Side-chain changes in a nanobody against a Bacteriovorax receiver domain

The surface this nanobody covers runs across helices, strands and a connecting loop, mixing many acidic side chains with tyrosines and isoleucines. It belongs to a response regulator receiver domain protein from Bacteriovorax sp. BSW11_IV. All structures and outcomes here are computed, and none has been confirmed by experiment.

Target sequence: MRQGPALMKKIYFIERDRFLREFYEGFGKKYGVECYTDDSGIESTYIIKDMAPDVISLDVKTAIEVGLDEMMNVLNEEVISQIPVVLIQNPDEDLPEVLAKRAKKVLVRPLAIERLIDDLLE

Starting nanobody: QVQLQESGGGLVQAGGSLRLSCAVSGSISGISALGWYRQAPGKQREFVASIVRGRYRVYRDSVKGRFTISRDNAKNTVYLQMNSLKPEDTAVYYCNAKRIFSAGSPGSDRYWGQGTQVTVSS

In silico complex, binder last:
């Protein structure tokens, strides 16, 4: 639920695929949210802390390809650990248990685009 | 706008050391991270090390204790000191910069150098 006219929800997408990042970046204008994208996440501890997103959307394949240990170091940092994580995965992908335990929710592709923002923020 | 030029790669025996340099030129306003990725034949480009916000150092777990990233602000140069090199460190090493422009802006920019080859013989 949004607070006040100047306060917008912030969604931080971690996604290695450039086409998907560009797609997510378009949500800001269309759905009235601030959408940030990041191709790796692992350099971003202090940026995420300063930005204080309402939710982190994490592509599961990205987390594995970038480095699962390095990703978990970011997600479990003292301040970032308080930020909800929603995982995005393909239907045939295995889900690492450390990610499942950290996430509040898992969304499986294909995603219902009209509901994506609500699904990330609930 | 940001230009990155690597140097210092070469052939070295296992156990040896190399120091990579990356000269950074152009507009550095808004750069959130400067660092190194690498790509071995047949593999995806992977994170190695980064300096975040000019002061916080992040390393891939497999290189911690062996590699040290540093920055000389006066020369706008980022260094990667690589000690105790192993054959699995063989790769093209890419300097890169990452910029996030502002809240509400789509995405982040990542800029790459041309790469410098590091080959570690057994």
């Amino acid at each position: 639920m949004r607070q006040g006219p100047a306060l917008m929800k912030k969604i931080y997408f971690i996604e290695r695929d450039r086409f998907l990042r560009e797609f997510y970046e378009g949500f800001g204008k269309k759905y009235g949210v601030e959408c940030y994208t990041d191709d790796s996440g692992i350099e971003s501890t202090y940026i995420i802390k300063d930005m204080a997103p309402d939710v982190i959307s994490l592509d599961v394949k990205t987390a594995i390809e970038v480095g699962l240990d390095e990703m978990m170091n970011v997600l479990n940092e003292e301040v970032i650990s308080q930020i909800p994580v929603v995982l995005i995965q393909n239907p045939d992908e295995d889900l690492p248990e450390v990610l499942a335990k950290r996430a509040k929710k898992v969304l499986v592709r294909p995603l219902a685009i009209e509901r994506l923002i609500d699904d990330l923020l609930e | 706008q940001v230009q990155l030029q690597e140097s210092g790669g070469g052939l070295v025996q296992a156990g040896g050391s190399l120091r990579l340099s990356c000269a950074v030129s152009g507009s550095i306003s808004g750069i959130s991270a400067l660092g190194w990725y690498r790509q071995a034949p047949g593999k995806q480009r992977e994170f190695v090390a980064s300096i975040v916000r000019g002061r916080y150092r992040v390393y891939r777990d497999s290189v911690k204790g062996r590699f040290t990233i540093s920055r000389d602000n006066a020369k706008n140069t980022v260094y990667l000191q690589m000690n105790s090199l192993k054959p699995e460190d063989t790769a093209v090493y890419y300097c890169n910069a990452k910029r996030i422009f502002s809240a509400g802006s789509p995405g982040s920019d990542r800029y790459w150098g041309q790469g410098t080859q590091v080959t570690v013989s057994s």

Residues are numbered sequentially along each chain, not by an antibody scheme. In the starting model, the binder's CDR3 residues Lys98 and Arg110 form salt bridges with the target's acidic cluster of Asp38, Asp39 and Glu43. CDR2 lies against the target helix carrying Tyr46 and Asp50, and framework residues Tyr37 and Phe47 also reach the target's Glu43. Each design is compared with the template, the best sequence so far, and every swap is in the binder.

With S50Q, Y56R, S105F and G107Y together, predicted binding weakens. In CDR2, Gln50 gains a hydrogen bond to the backbone of the target's Glu43, but Arg56 gives up the tyrosine's packing against target Tyr46 and only grazes Asp50. In CDR3, Tyr107 loses the backbone hydrogen bond that glycine makes to the target's Glu25, and position 105 has no lasting contact before or after. The pose shifts as well, so no single swap can be blamed.

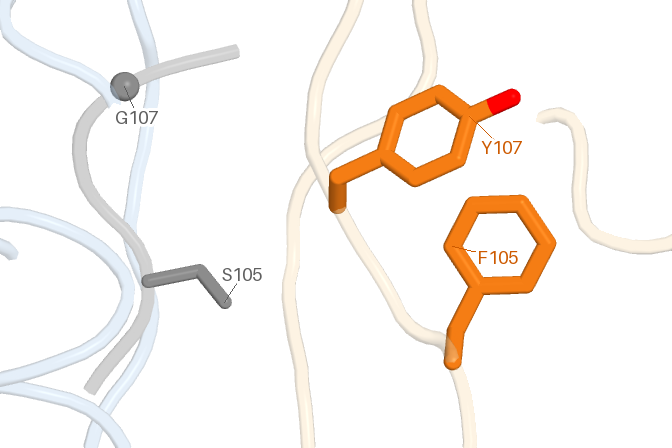
G107Y and S105F, with old side chains in gray and new ones in orange; target residues, blue in these close-ups, are too distant to be drawn here. In every panel, a dashed line is a polar contact in that particular model; the text follows the consensus of the predictions, so the two can differ.

Consider S102Q. Relative to the template, predicted affinity is essentially unchanged. Ser102 in CDR3 only brushes the target's Tyr36, and the longer glutamine finds no steady partner, so there appears to be little at stake in this exchange.

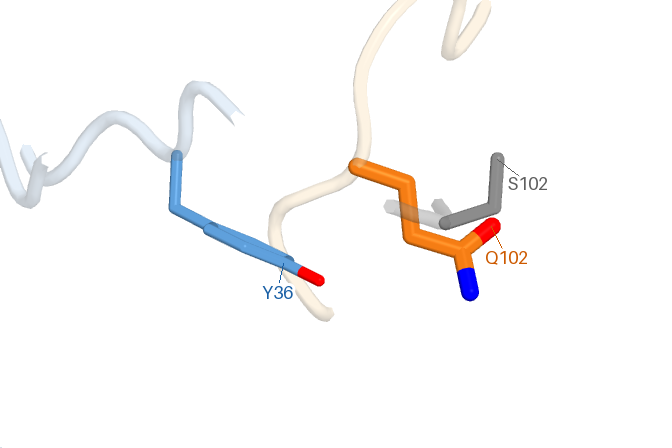
S102Q, shown with the target's Tyr36.

As a variant of the template, R110N is predicted to be a much weaker binder. Arg110 in CDR3 forms salt bridges with the target's Asp39 and Glu43 and a hydrogen bond to Ser40. With asparagine, the binder cannot be placed with confidence. A short, neutral amide has neither the reach nor the charge to span those carboxylates, which probably accounts for the loss.

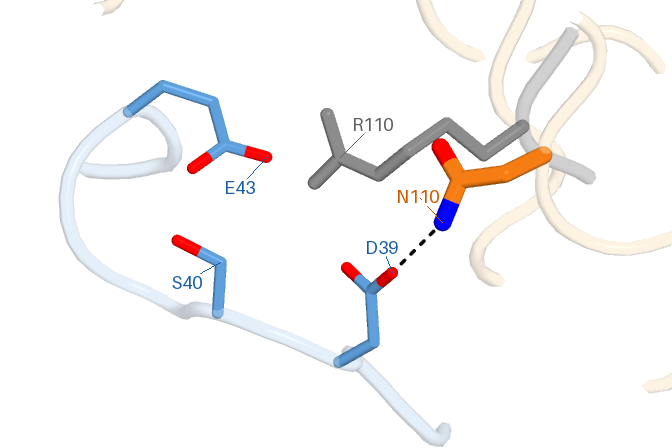
R110N, shown with the target's Asp39, Ser40 and Glu43.

The R110P variant is set against the template, and its predicted binding is inferior. Proline rests against the target's Asp39 but cannot replace the arginine's salt bridges or hydrogen bond. The binder's Tyr37 picks up a hydrogen bond to target Ser40, and CDR2 adds some packing, while Pro106 leaves target Glu25. These adjustments may soften the cost of losing the charge.

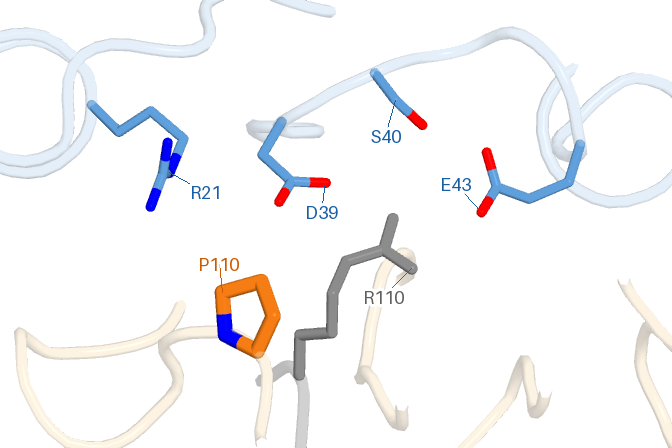
R110P, shown with the target's Arg21, Asp39, Ser40 and Glu43.

With Y56H, predicted binding holds steady. Histidine lies against the target's Tyr46 as the tyrosine does, and the nearby binder residue Val52 gains contact with target Ile47. A smaller aromatic ring seems sufficient at this CDR2 position. The template keeps tyrosine.

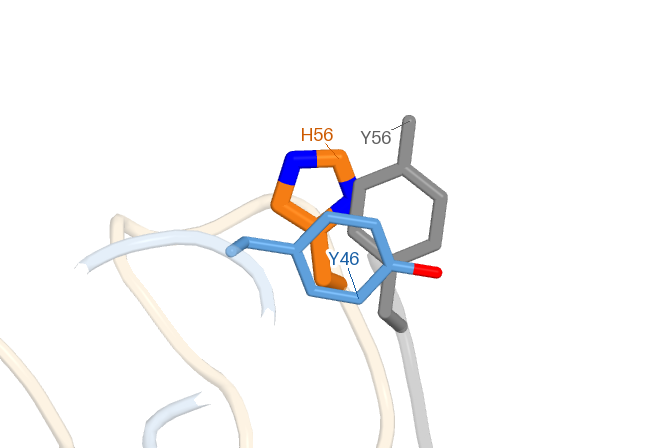
Y56H, shown with the target's Tyr46.

Consider G107R, which leaves computed affinity about where it is in the template. The glycine's backbone hydrogen bond to the target's Glu25 goes, as does the contact between binder Phe47 and target Glu43. Arginine could in principle pair with Glu25, but it makes only glancing contact. An opposite charge nearby does not guarantee a salt bridge.

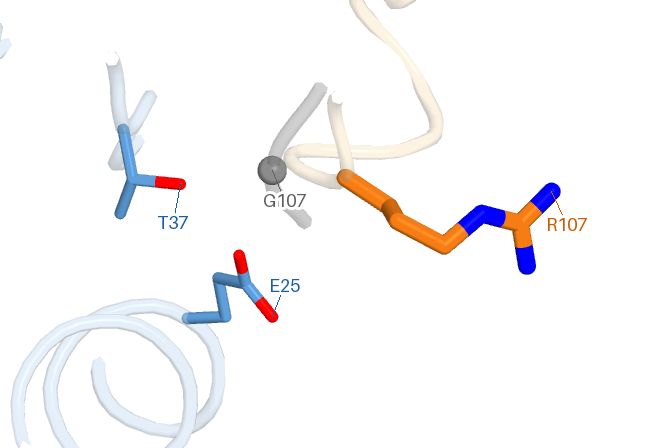
G107R, shown with the target's Glu25 and Thr37.

As a variant of the template, R110G is expected to bind far more weakly. Glycine removes the side chain that links the target's Asp39, Ser40 and Glu43, and no reliable pose emerges. Asparagine, proline and glycine all lack a positive charge and all fall short, which points to the arginine as an anchor. Proline may cost the least because its ring restrains the loop.

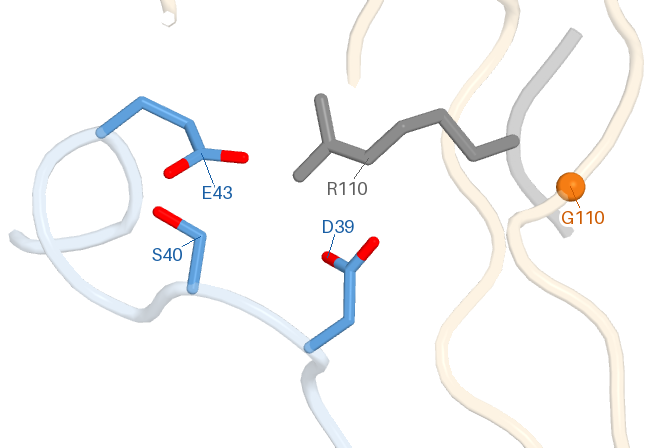
R110G, shown with the target's Asp39, Ser40 and Glu43.

Set against the template, the F101P variant shows superior predicted binding. Despite its size, Phe101 in CDR3 has no sustained contact with the target, whereas proline settles against the target's strand residues Tyr12 and Tyr36. The binder's Ser108 also gains a backbone-to-backbone hydrogen bond with target Thr37. Proline packs well on aromatic rings and restricts the backbone, so it plausibly helps both by contact and by shaping the loop. F101P joins the template.

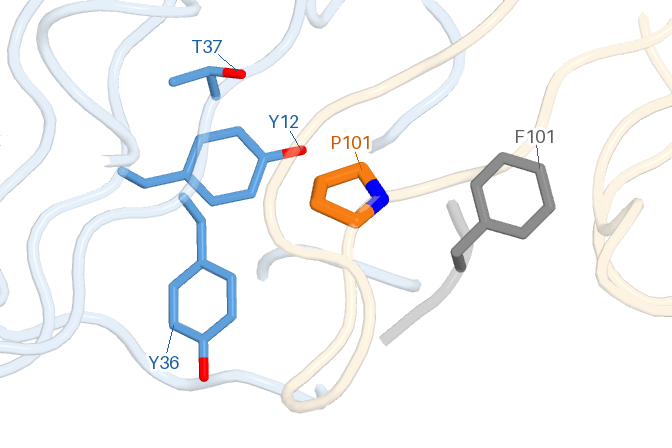
F101P, shown with the target's Tyr12, Tyr36 and Thr37.

With Y56I, P101I, S108L and R110K, predicted binding weakens sharply. No dependable pose remains from which to read new contacts. The swaps remove the ring against the target's Tyr46, the proline against Tyr12 and Tyr36, and the serine that hydrogen-bonds to the backbone at Thr37 and Asp39. Lysine keeps the charge at position 110 but lacks arginine's broad hydrogen-bonding group. Whether it would suffice alone cannot be told from this design.

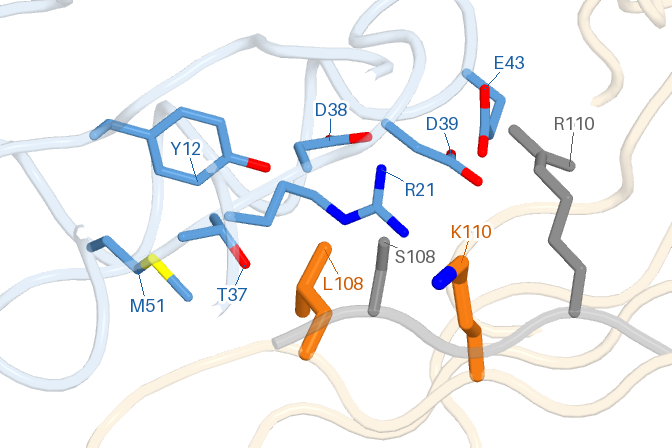
R110K and S108L, shown with target residues including Thr37, Asp38, Asp39 and Glu43.

Consider S50T, V52F, P101G and R110P together. Predicted affinity falls far below the template's. Thr50 keeps the serine's contact with the target's Glu43, and Phe52 extends the valine's contact with Ile47 to Tyr46 and Asp50. Gly101 trades packing on the target's Tyr12 and Tyr36 for a backbone hydrogen bond to Thr37, while Pro110 again forfeits the salt bridges. The pose shifts, and the binder's Pro106 and Ser108 lose their backbone pairing with Thr37. R110P is unfavorable alone and probably contributes, but the share of each swap is unknown.

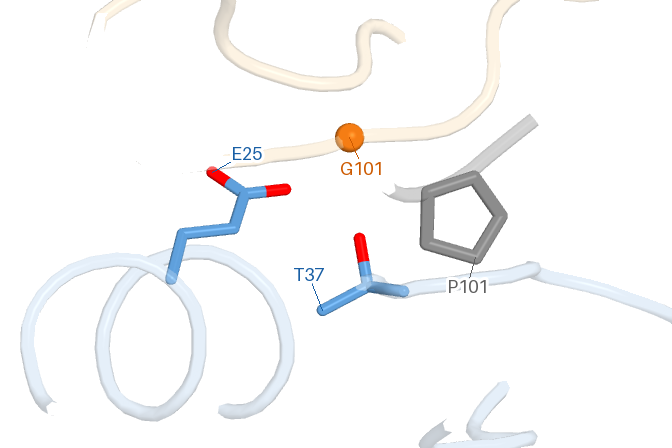
P101G, shown with the target's Glu25 and Thr37.

As a variant of the template, I28T is predicted to be an equally effective binder. Neither isoleucine nor threonine at this CDR1 position stays in touch with the target, which fits the lack of effect.

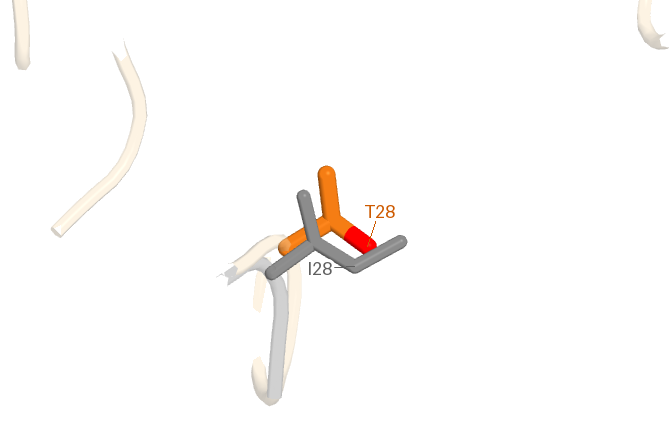
I28T, with no target residue near enough to be drawn.

The Y56H variant is set against the template that now carries Pro101, and its predicted binding is indistinguishable. Either ring again packs against the target's Tyr46, so the tolerance holds with the altered CDR3. The swap is not adopted here.

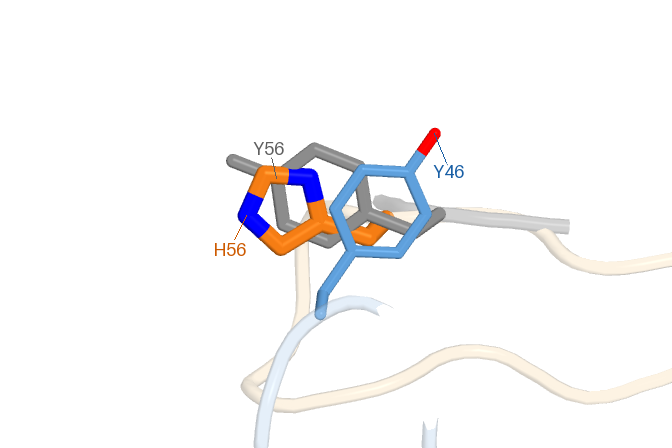
Y56H, shown beside the target's Tyr46.

With I100D, predicted binding improves. Ile100 in CDR3 packs against the target's Ile47, which aspartate hardly reaches. The binder's Pro101 now contacts Ile47 and Asp38, and Ser50 gains a hydrogen bond to target Glu43. In exchange, Pro101 and Pro106 leave target Tyr36, and Lys98 loses its salt bridge to Glu43. The aspartate's own contacts do not explain the gain, and adding an acid near an acidic surface would ordinarily seem unpromising. The benefit may come from how the loop resettles. I100D joins the template.

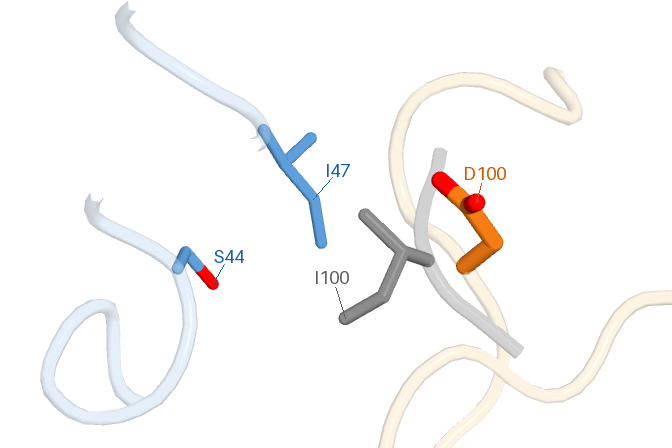
I100D, shown with the target's Ser44 and Ile47.

Consider R53E, K98G, S102D and D109W together. Relative to the template, expected affinity is greatly lowered, and the binder has no trustworthy placement. In the template, Arg53 pairs with the target's Asp50, Lys98 with Asp38 and Asp39, and Asp109 with Arg21, while Ser102 makes only light contact. The swaps remove all those pairings and add acids facing an acidic target. Poor charge matching is a likely cause, though no swap is isolated.

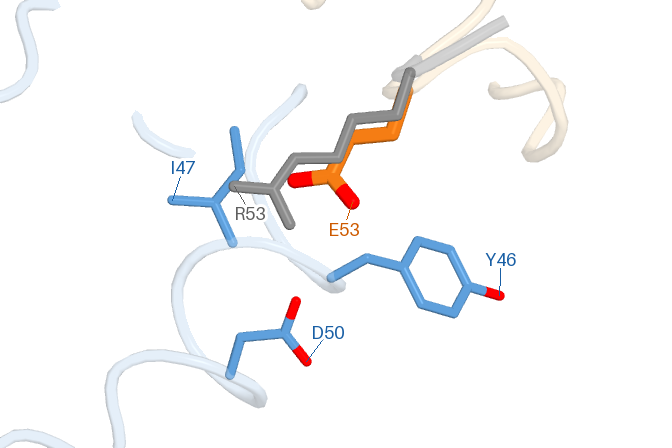
R53E, shown with the target's Tyr46, Ile47 and Asp50.

As a variant of the template, P106A is predicted to bind about equally well. Alanine gives up the proline's packing against the target's Glu25, and binder Ser50 loses its hold on target Glu43. Neither contact appears essential. The template keeps Pro106.

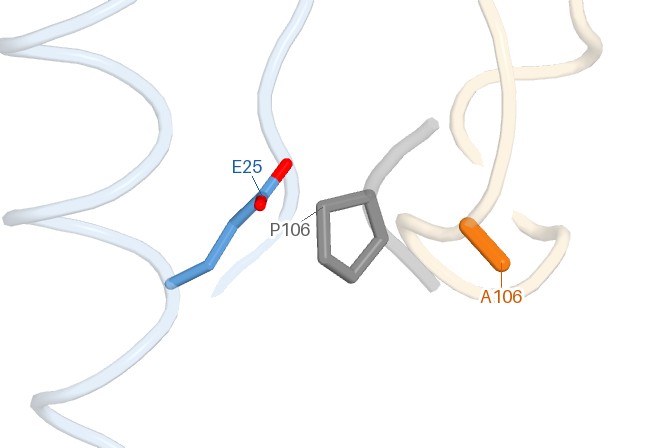
P106A, shown with the target's Glu25.

The variant combining S32G, Y56H, P106A and D109E is set against the template, and its predicted binding is superior. Gly32 in CDR1 drops a faint contact with the target's Ile47, His56 stays against Tyr46, and Ala106 leaves Glu25. Glu109 keeps the aspartate's salt bridge to target Arg21, adds packing against Arg21 and Asp39, and hydrogen-bonds to the Asp39 backbone, although it also comes close to the like charges of Asp38 and Asp39. Elsewhere, the binder's Val52 and Val58 gain packing on target Ile47 and Tyr46, Asp61 moves clear of target Asp69, and Ser50 loses Glu43. Y56H and P106A make little difference alone, so the longer reach of Glu109 is a plausible contributor, but it cannot be separated from S32G or from a joint effect. All four swaps are carried forward.

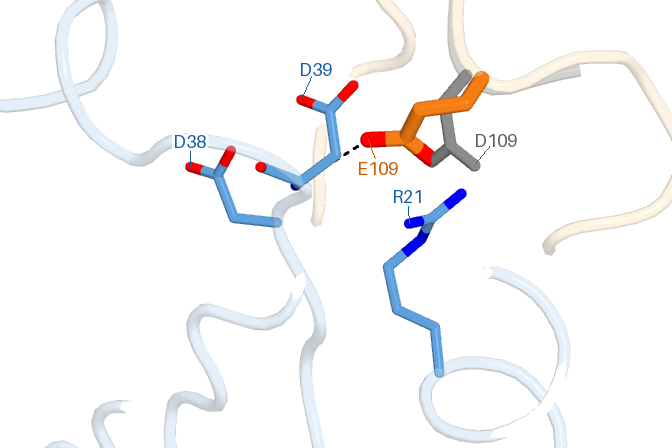
D109E, shown with the target's Arg21, Asp38 and Asp39.

This design is the best overall, carrying S32G, Y56H, I100D, F101P, P106A and D109E. Its modelled interface is confident, and it is predicted to bind far better than the starting nanobody.

Final nanobody: QVQLQESGGGLVQAGGSLRLSCAVSGSISGIGALGWYRQAPGKQREFVASIVRGRHRVYRDSVKGRFTISRDNAKNTVYLQMNSLKPEDTAVYYCNAKRDPSAGSAGSERYWGQGTQVTVSS

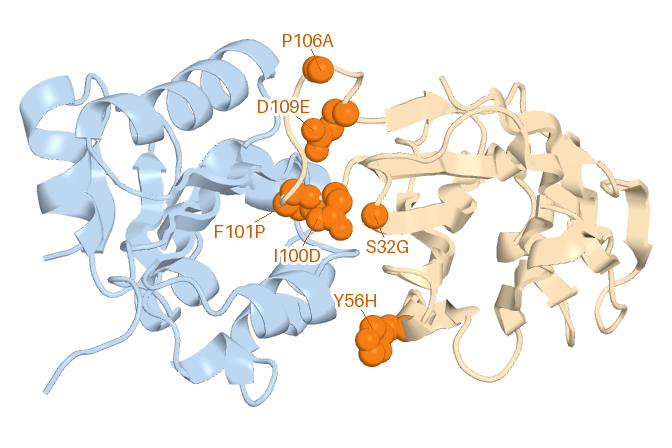
The whole final complex, with the target in pale blue, the binder in pale orange and the side chains that differ from the start as orange spheres.

The predictions favor a binder that meets this target's acids with well-placed positive charges. Arg110, spanning the target's Asp39, Ser40 and Glu43, has the clearest support. Lys98 against target Asp38 and Asp39 and Arg53 against Asp50 also look worth keeping, though neither is tested alone. The final model adds salt bridges from binder Arg99 to target Glu25 and from Arg60 to Glu70. The target's Arg21 is matched by an acid at position 109, glutamate in the best design.

For shape, the models favor proline at binder position 101, against the target's Tyr12 and Ile47, with aspartate rather than isoleucine before it at 100. Tyrosine or histidine at 56 suits target Tyr46, flanked by Val52 and Val58 along the same helix, while framework Tyr37 and Phe47 cover target Glu43 and Ile42. Positions 28, 102, 106 and 107 tolerate the single swaps tried. The predictions argue against replacing Arg110 with a short or neutral residue, stripping several charge pairs at once, or assuming that a bulkier side chain will find a partner.